# Redesigning a nanobody against an invasion associated locus B protein

The target is an invasion associated locus B family protein from Alphaproteobacteria.

Target sequence: MPVTPRECTMLMIRRRWLLATLAAIATLGGASAQDVAAWRVECTGDGKALDCRAVQQLFQRVQNQGDRLLVAVLVRRPPDAKTAQMTMQLPLGVNLTEAIRVRVDGGAPERQPIQTCTNVGCFVSMSVNDKFLAAMRTGKELKLTVYDTNKKPVEMSLPLLGFALAYDKVKS

Starting nanobody, numbered sequentially along the chain: QVQLQESGGGLVQAGGSLRLSCAASGNTDGIFYMGWYRQAPGKEREFVAGILFGIPNYADSVKGRFTISRDNAKNTVYLQMNSLKPEDTAVYYCAAQKGFRTPLYWGQGTQVTVSS

Predicted starting complex, target first:
């Protein structure tokens, strides 16, 4: 069983709470195509060692529209790892032949290939060196550039507010 | 700025078909999403169908009856509506999104009326 009832409930509860928090934002009209989401800590474990990650998700929402995940970013630090690992989940349909670009604010971009796609999205993982991690801890936005089917760039921005606190909880 | 212009609405008998079009003009670079929404009198605007990075998605109430498609060269999205029901009566709005964390652009809407 790849997903336990407890894991499903925890993920669904967090998603619903984020939606409830943003309900007031949605009533202010479609001024934003995204939910304001805090970086949060998710841990999995069933009597074994905990595997924790800092998570940020961006959803597309408009009045009475069903939620659509646009991007998810997960950051973990395994106990024996030299660097943090960042995994990004992108929408199906992004161009697979173009490496994505990842940067903090106006910093130098990192180019990363899309590694695999499943029925829930396309995935990119990268090691987060100390310089990039320091930028994420103090920066304002994590910026991803993906490409559409015509190889035209589309930029995604996620706020970094709260990342440092969430990450401090996962690296221990 | 992006401007959206809908066309193809009208009056049709139940069981009939209509094809809506929405042309995007202006600064259309970076549009990654186009979709259709509808608003019946006294109700909130609701999602009908959308294309995100070329992948279609539909509200449950229209699956199997409506088909969304996009001509990227013309920056135009289409909604083919078959087996129309009186419950489909609404103003249909086109929407587009070109930047994450930015508002959707909206068209002015086109009326669809399905008579029994």
């Amino acid at each position: 069983m790849p997903v336990t009832p407890r894991e499903c409930t925890m993920l669904m509860i967090r998603r619903r709470w984020l939606l409830a928090t943003l309900a007031a934002i949605a009533t202010l009209g479609g001024a934003s195509a995204q939910d304001v989401a805090a970086w949060r800590v998710e841990c999995t474990g069933d009597g074994k060692a905990l595997d924790c990650r800092a998570v940020q998700q961006l959803f597309q929402r408009v009045q009475n529209q069903g939620d659509r995940l646009l991007v998810a970013v997960l950051v973990r630090r395994p106990p024996d790892a030299k660097t943090a690992q960042m995994t990004m989940q992108l929408p199906l349909g992004v161009n697979l032949t173009e490496a994505i670009r990842v940067r903090v604010d106006g910093g130098a971009p990192e180019r990363q290939p899309i590694q695999t796609c499943t029925n829930v999205g396309c995935f990119v993982s990268m090691s987060v060196n100390d310089k990039f991690l320091a930028a994420m801890r103090t920066g304002k936005e994590l910026k991803l550039t993906v490409y559409d089917t015509n190889k035209k760039p589309v930029e995604m921005s996620l706020p970094l507010l709260g990342f440092a606190l969430a990450y401090d909880k996962v690296k221990s | 700025q992006v401007q959206l212009q809908e066309s193809g609405g009208g009056l049709v008998q139940a069981g009939g078909s209509l094809r809506l079009s929405c042309a995007a003009s202006g600064n259309t670079d970076g549009i990654f999403y186009m979709g259709w929404y509808r608003q019946a009198p006294g109700k909130e605007r609701e999602f009908v169908a959308g294309i995100l990075f070329g992948i279609p998605n539909y509200a449950d109430s229209v699956k199997g009856r409506f088909t969304i498609s996009r001509d990227n060269a013309k920056n135009t999205v289409y909604l083919q509506m078959n087996s129309l029901k009186p419950e489909d009566t609404a103003v249909y709005y086109c929407a587009a999104q070109k930047g994450f964390r930015t508002p959707l652009y909206w068209g002015q809407g086109t009326q669809v009326t399905v008579s029994s």

All structures and binding outcomes here are computed predictions, not laboratory measurements.

## 1. Gly54 to Ala and Leu104 to Pro

The first candidate changes the nanobody's Gly54 to Ala in CDR2 and Leu104 to Pro in CDR3, and predicted affinity rises over the starting design. Neither original residue holds a steady contact, whereas Ala54 rests against target Gly93 and Pro104 against target Pro2. The pose shifts, costing nanobody Gln97 its hydrogen bond to target Gln60 and nanobody Arg101 its contact with target Ser157.

Added packing and stiffer loops may outweigh those losses, though neither replacement can be credited alone. Both are kept, making this the reference, the best design so far, on which the next candidate is built.

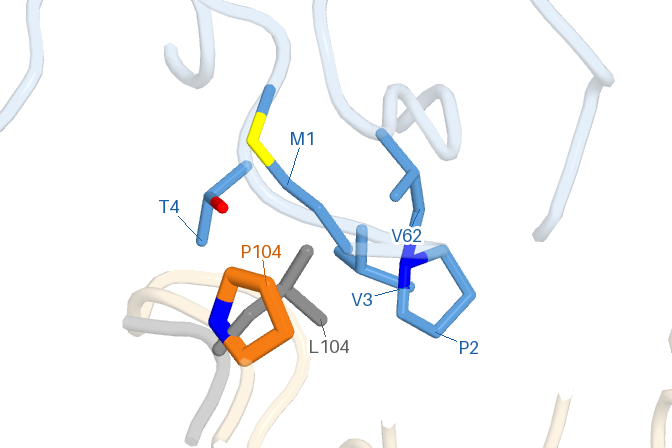
Leu104 to Pro near target Pro2 and Val62, with the old side chain in gray, the new one in orange and target residues in blue. Throughout, dashed lines are the polar contacts of just the one model drawn; only those that persist from model to model count as bonds in the text.

## 2. Phe32 to Leu and Phe53 to Val

Changing Phe32 to Leu in CDR1 and Phe53 to Val in CDR2 is predicted to weaken binding greatly, leaving no reliable binding orientation. In the reference, Phe32 touches target Val3 and Val154, while Phe53 lies in a largely nonpolar patch formed by target Pro91, Gly93, Val94, Val146, Asp148, Val154 and Met156. Valine probably cannot span that patch, but either lost ring could contribute. Both phenylalanines stay.

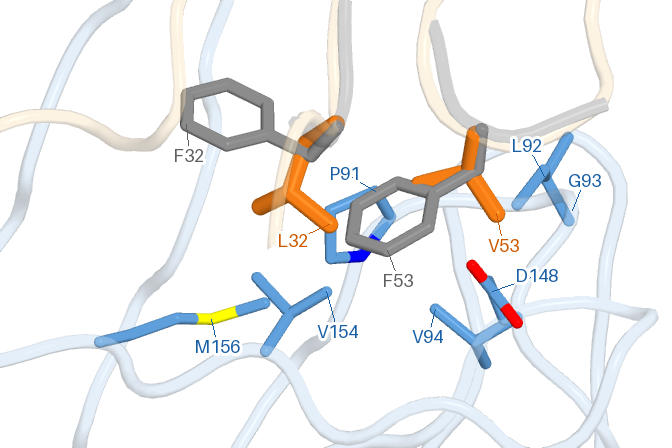
Phe53 to Val and Phe32 to Leu, overlaid on the reference pose near target Pro91, Val94, Val154 and Met156.

## 3. Phe100 to Arg

With Phe100 to Arg in CDR3, the candidate ranks far lower and has no dependable placement on the target. The phenylalanine lies against target Leu58, Leu70 and Met156. Arginine would bring a bulky charged group to this hydrophobic surface, where shedding its surrounding water is likely to be costly. The reference is unchanged.

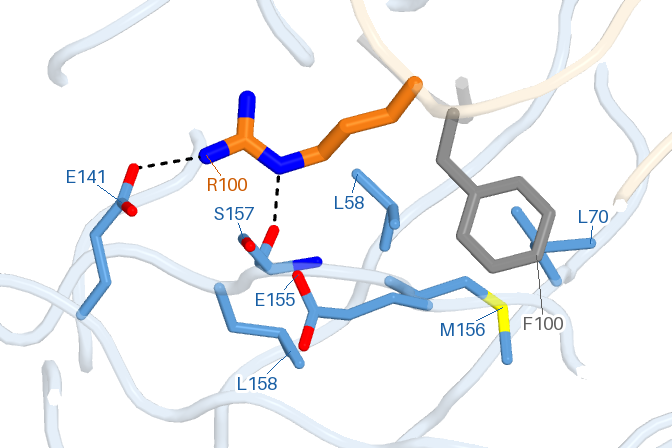
Phe100 to Arg beside target Leu58, Leu70 and Met156.

## 4. Phe32 to Tyr

The replacement Phe32 to Tyr is computed to be favorable. The ring keeps its contact with target Val154 and trades target Val3 for Leu70, so it now touches two strand residues of the hydrophobic surface. The added hydroxyl shows no hydrogen bond to the target, which suggests that the gain comes from how the ring sits. Tyr32 joins the reference.

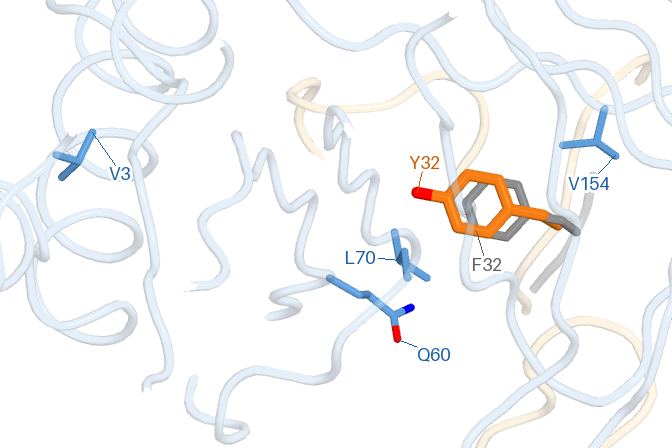
Phe32 to Tyr among target Val3, Gln60, Leu70 and Val154.

## 5. Tyr32 to Trp

Taking Tyr32 to Trp makes the modelled interaction weaker. Tryptophan retains target Leu70 and Val154 and also reaches Gln60, while nanobody Leu52 gains a contact with target Pro91. However, nanobody Tyr33 and Pro104 lose target Val62, and framework Arg45 loses target Gln63. The larger ring may improve its own packing at the expense of the fit along this target loop. Tyr32 is retained.

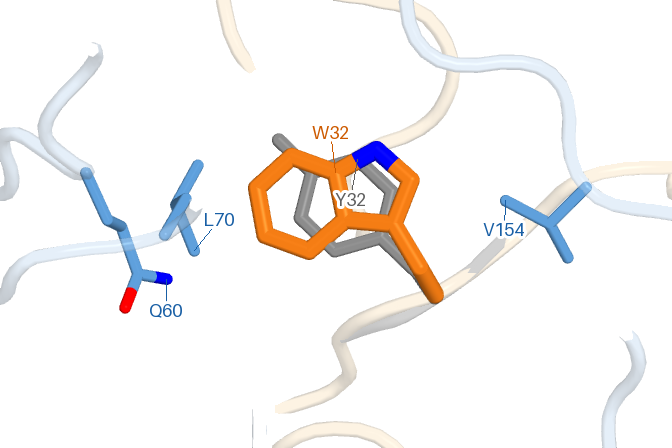
Tyr32 to Trp next to target Gln60, Leu70 and Val154.

## 6. Phe53 to Trp and Phe100 to Leu

This candidate combines Phe53 to Trp with Phe100 to Leu, and predicted affinity falls sharply, with no trustworthy complex emerging. Phe53 is already closely surrounded by the target's Pro91 to Val94 loop, Val146, Val154 and Met156, so tryptophan may not fit. Leucine would also reshape the contact that Phe100 makes with target Leu58, Leu70, Glu155 and Met156. The two effects cannot be separated, and neither replacement is kept.

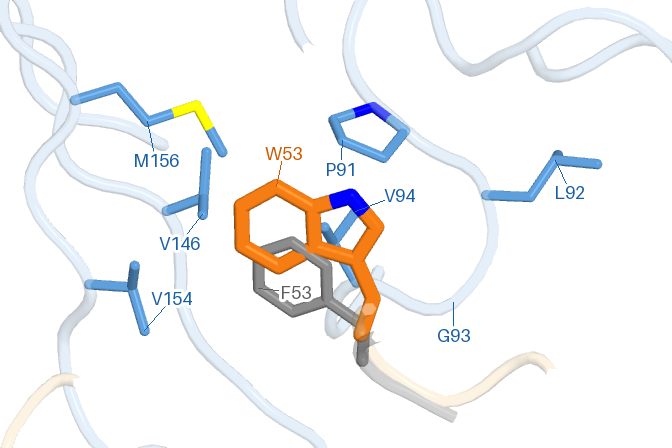
Phe53 to Trp, superimposed on the reference pose near target Pro91, Val94, Val146 and Met156.

## 7. Tyr32 to Gly and Arg101 to Lys

Pairing Tyr32 to Gly with Arg101 to Lys in CDR3 is computed to be strongly unfavorable, and the binding orientation becomes uncertain. Glycine removes the whole side chain that covers target Leu70 and Val154. Lysine preserves the charge of Arg101, which touches target Pro159, but lacks its flat guanidinium group. Losing the ring is the more drastic change, although either could be responsible. The reference stands.

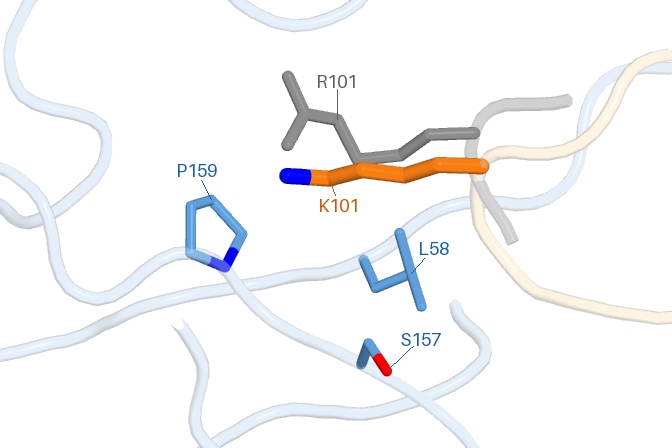
Arg101 to Lys, placed on the reference pose beside target Leu58, Ser157 and Pro159.

## 8. Ala54 to Thr

On changing Ala54 to Thr, the candidate ranks far below the reference. Alanine sits against target Gly93, whereas threonine only grazes Gly93 and Thr149. A glycine in the target allows a close approach, which probably suits a lone methyl group better than a branched, partly polar side chain. This modest change in contacts does not fully explain so large a drop. Ala54 stays.

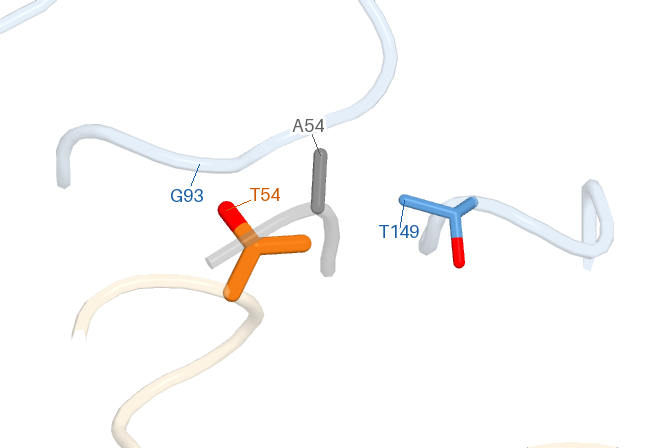
Ala54 to Thr beside target Gly93 and Thr149.

## 9. Ile55 to Leu and Phe100 to Trp

With Ile55 to Leu in CDR2 and Phe100 to Trp, the modelled interaction gets much weaker. Leu55 keeps isoleucine's contact with target Leu92 but lets go of Gly93. Trp100 keeps the partners of phenylalanine, adds target Val154 and forms a hydrogen bond to the backbone of target Glu155.

The pose shifts, however, and nanobody Phe53, Arg45 and Trp106 lose target Met156, Gln63 and Val62, respectively. Local gains seem to be outweighed by a poorer overall fit, which either replacement could cause. Both are discarded.

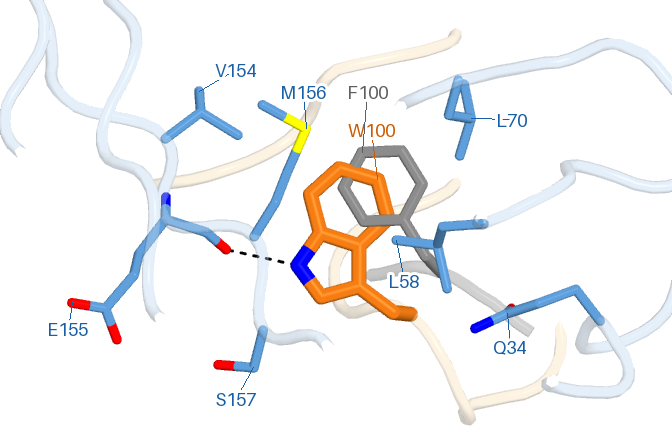
Phe100 to Trp among target Leu58, Leu70, Val154, Glu155 and Met156.

## 10. Tyr32 to Asp, Leu52 to Gln and Arg101 to Gly

Together, Tyr32 to Asp, Leu52 to Gln in CDR2 and Arg101 to Gly send predicted affinity far down, without a credible bound arrangement. In the reference, Tyr32 and Leu52 both touch target Leu70, and they also reach target Val154 and Arg68, respectively. A carboxylate and an amide are probably poor cover for this area, while glycine gives up the side chain that meets target Pro159. No single cause is isolated, and the reference remains.

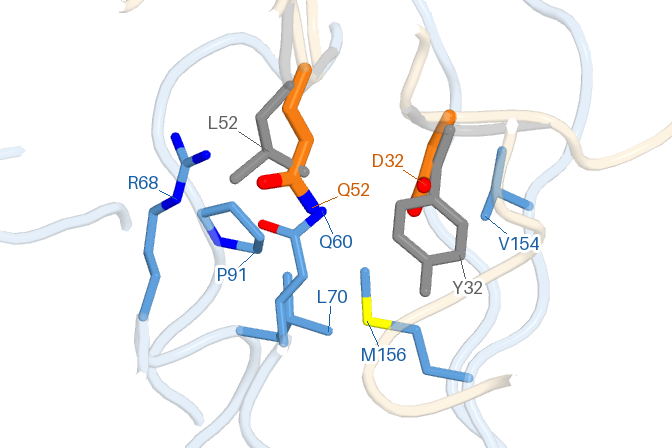
Leu52 to Gln and Tyr32 to Asp, overlaid on the reference pose near target Arg68, Leu70 and Val154.

## 11. Tyr32 to Arg and Arg101 to Lys

The combination of Tyr32 to Arg and Arg101 to Lys is predicted to weaken binding severely, and no convincing pose results. Arginine offers length, but places a charge where the aromatic ring meets target Leu70 and Val154. Since this candidate shares Lys101 with candidate 7, a loss at the contact with target Pro159 could also contribute to both outcomes. Neither replacement is carried forward.

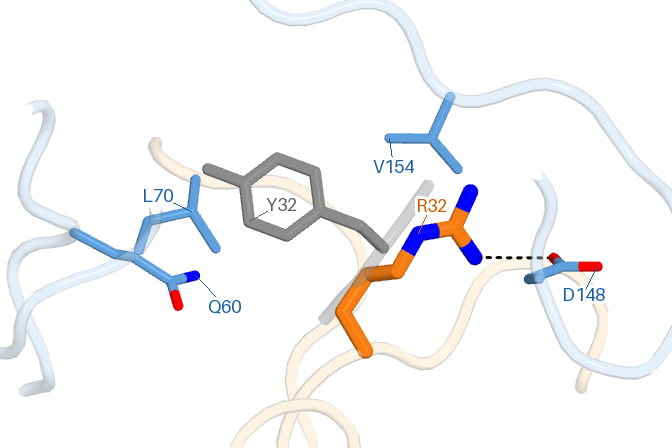
Tyr32 to Arg near target Gln60, Leu70, Asp148 and Val154.

## 12. Arg101 to Tyr

By itself, Arg101 to Tyr ranks far lower, with the nanobody's placement left in doubt. The arginine's only steady partner in the reference is target Pro159, and aromatic rings often pack well on proline, so the contacts do not explain this result. Arginine's charge or its influence on the shape of CDR3 may matter. It is retained.

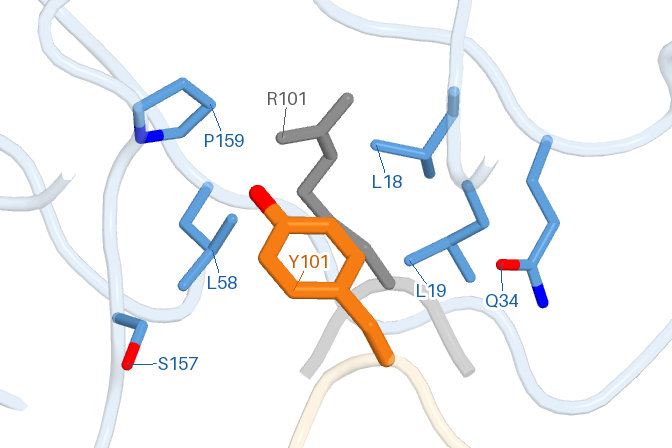
Arg101 to Tyr near target Leu58, Ser157 and Pro159.

## 13. Gln97 to Glu, Phe100 to Gly and Pro103 to Asp

In CDR3, Gln97 to Glu, Phe100 to Gly and Pro103 to Asp together make the modelled interaction stronger. In the reference, Gln97 hydrogen bonds to target Gln60 and touches Val62. Glu97 keeps both interactions, packs along target Gln60 and Arg61, and hydrogen bonds to the backbone of Arg61 and Val62. A carboxylate is well suited to accepting such bonds from backbone NH groups.

Gly100 gives up the ring's hydrophobic packing but forms a backbone-to-backbone hydrogen bond with target Glu155. Asp103 only brushes target Arg61, where proline had no steady contact. Nanobody Pro104 now touches Arg61 too, and nanobody Arg101 makes a backbone hydrogen bond to it, despite bringing like charges close. Framework Arg45 and Trp106 lose target Gln63.

CDR3 appears to exchange nonpolar packing for hydrogen bonds, although the share of each replacement is unresolved here. All three enter the reference.

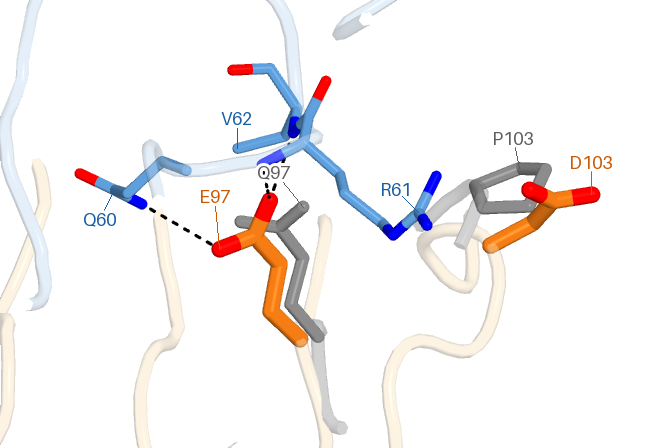
Gln97 to Glu and Pro103 to Asp alongside target Gln60, Arg61 and Val62.

## 14. Tyr32 to Ile, Tyr33 to Asn and Ala54 to Leu

A candidate carrying Tyr32 to Ile, Tyr33 to Asn and Ala54 to Leu is computed to be highly unfavorable and has no well-defined pose. It removes both CDR1 tyrosines, one lying on target Leu70 and Val154 and the other on target Gln60 and Val62. It also adds bulk against target Gly93, where threonine already fared poorly. Any of these could account for the loss, and none is adopted.

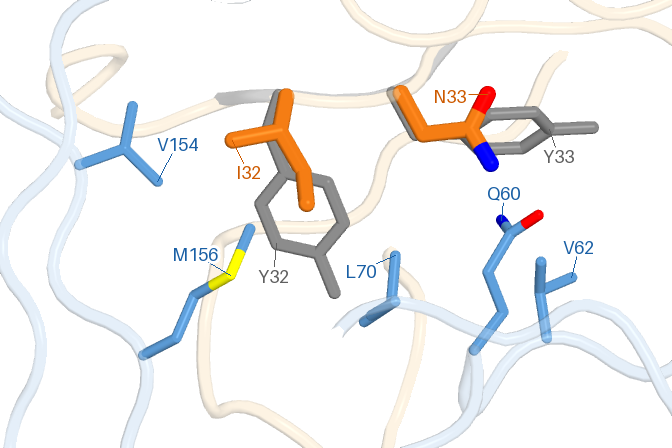
Tyr32 to Ile and Tyr33 to Asn, superimposed on the reference pose near target Gln60, Val62, Leu70 and Val154.

## 15. Tyr33 to Leu and Glu97 to Tyr

With Tyr33 to Leu and Glu97 to Tyr, predicted affinity falls steeply and the bound position is unresolved. Both original residues engage the target's Gln60 to Val62 loop. Leucine offers less flat surface than tyrosine, and a bulky phenol is unlikely to reproduce the hydrogen bonds of the carboxylate. Their separate costs are unknown, and the reference is kept.

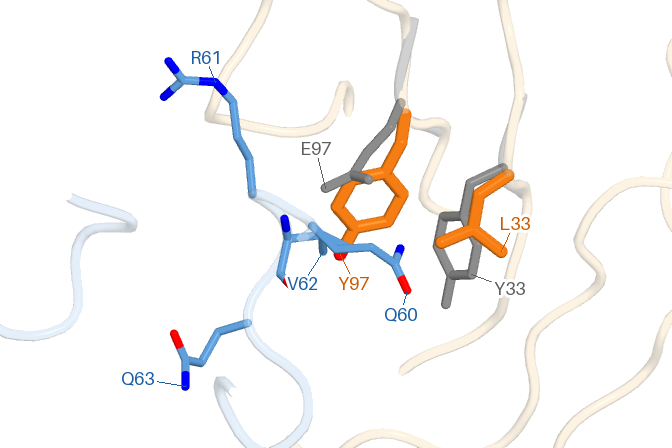
Glu97 to Tyr and Tyr33 to Leu, placed on the reference pose by target Gln60, Arg61 and Val62.

## 16. Glu97 to Gln

Changing Glu97 to Gln is predicted to weaken binding. Glutamine still hydrogen bonds to target Gln60 and the Arg61 backbone, and still touches Val62, but loses the bond to the Val62 backbone and the packing along Gln60 and Arg61. Nanobody Arg101 and Pro104 also disengage from target Arg61.

This single replacement shows that glutamate contributes to the predicted gain in candidate 13. The likely reason is that both carboxylate oxygens accept hydrogen bonds, whereas the amide swaps one for a donor. Glu97 stays.

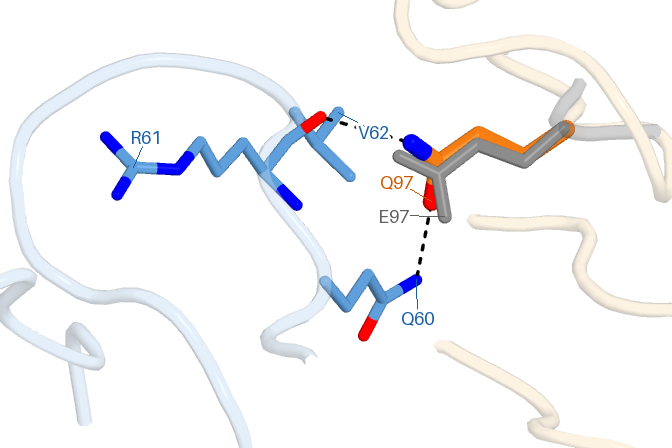
Glu97 to Gln beside target Gln60, Arg61 and Val62.

## 17. Tyr32 to Arg

Made alone, Tyr32 to Arg leaves the modelled interaction far weaker, with no reliable pose. Unlike candidate 11, this one keeps Arg101, so the loss traces to position 32. The result supports the inference that target Leu70 and Val154 suit an uncharged ring better than a flexible cation. The reference keeps its tyrosine.

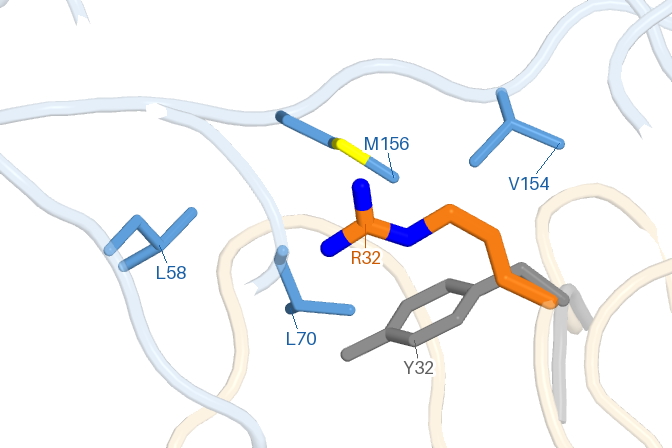
Tyr32 to Arg, overlaid on the reference pose near target Leu58, Leu70, Val154 and Met156.

## 18. Tyr32 to Ile and Asp103 to Ile

Combining Tyr32 to Ile with Asp103 to Ile ranks much lower and gives no dependable complex. Isoleucine is hydrophobic, but may be too short and branched to cover target Leu70 and Val154 as tyrosine does. Asp103 has only slight contact with target Arg61, yet its charge could help offset the nearby arginines. The cause remains ambiguous, and both replacements are dropped.

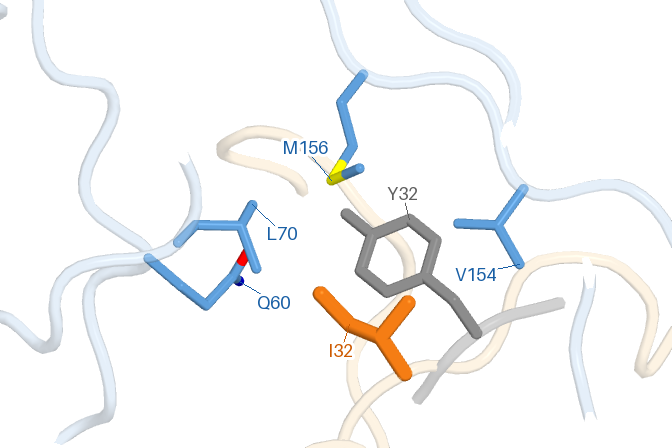
Tyr32 to Ile near target Gln60, Leu70, Val154 and Met156.

## The resulting design

Candidate 13 is the best overall, carrying Phe32 to Tyr, Gly54 to Ala, Gln97 to Glu, Phe100 to Gly, Pro103 to Asp and Leu104 to Pro. It ranks far higher than the starting nanobody, and its predicted interface is moderately confident.

Final sequence: QVQLQESGGGLVQAGGSLRLSCAASGNTDGIYYMGWYRQAPGKEREFVAGILFAIPNYADSVKGRFTISRDNAKNTVYLQMNSLKPEDTAVYYCAAEKGGRTDPYWGQGTQVTVSS

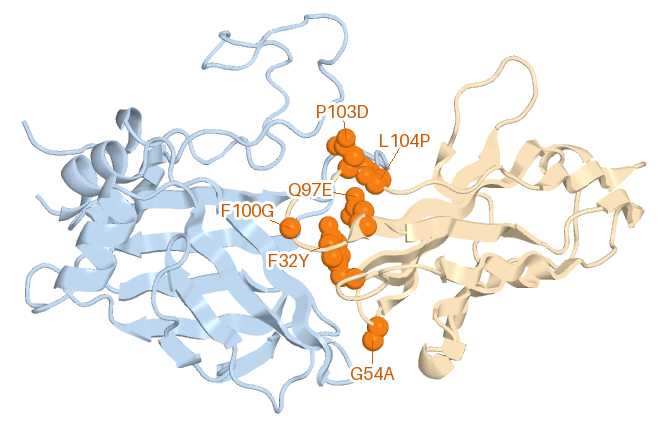
The whole final complex, with the target in pale blue, the nanobody in pale orange and side chains that differ from the start as orange spheres.

## What this target wants from a binder

On the target's hydrophobic surface, the predictions favor aromatic rings of moderate size. At nanobody position 32, over target Leu70 and Val154, tyrosine does better than phenylalanine or tryptophan. Nanobody Phe53 fills the patch around target Pro91, Val94, Val146 and Met156, flanked by Leu52, Ile55 and a small Ala54 against target Gly93. The support for Leu52, Phe53 and Ile55 is less direct, since they change only in combinations.

Along the target's Gln60 to Val62 loop, the predictions favor a carboxylate at nanobody position 97 to accept backbone hydrogen bonds, with Tyr33, Pro104 and framework Tyr37 and Trp106 packing around target Val62. Position 100 needs no ring in the company of Glu97 and Asp103, where glycine pairs with the backbone of target Glu155. Arginine remains the supported choice at 101.

The predictions argue against arginine at nanobody positions 32 and 100, threonine at 54 and tyrosine at 101. They also caution against enlarging a side chain for extra contacts when the rest of the interface loosens as a result.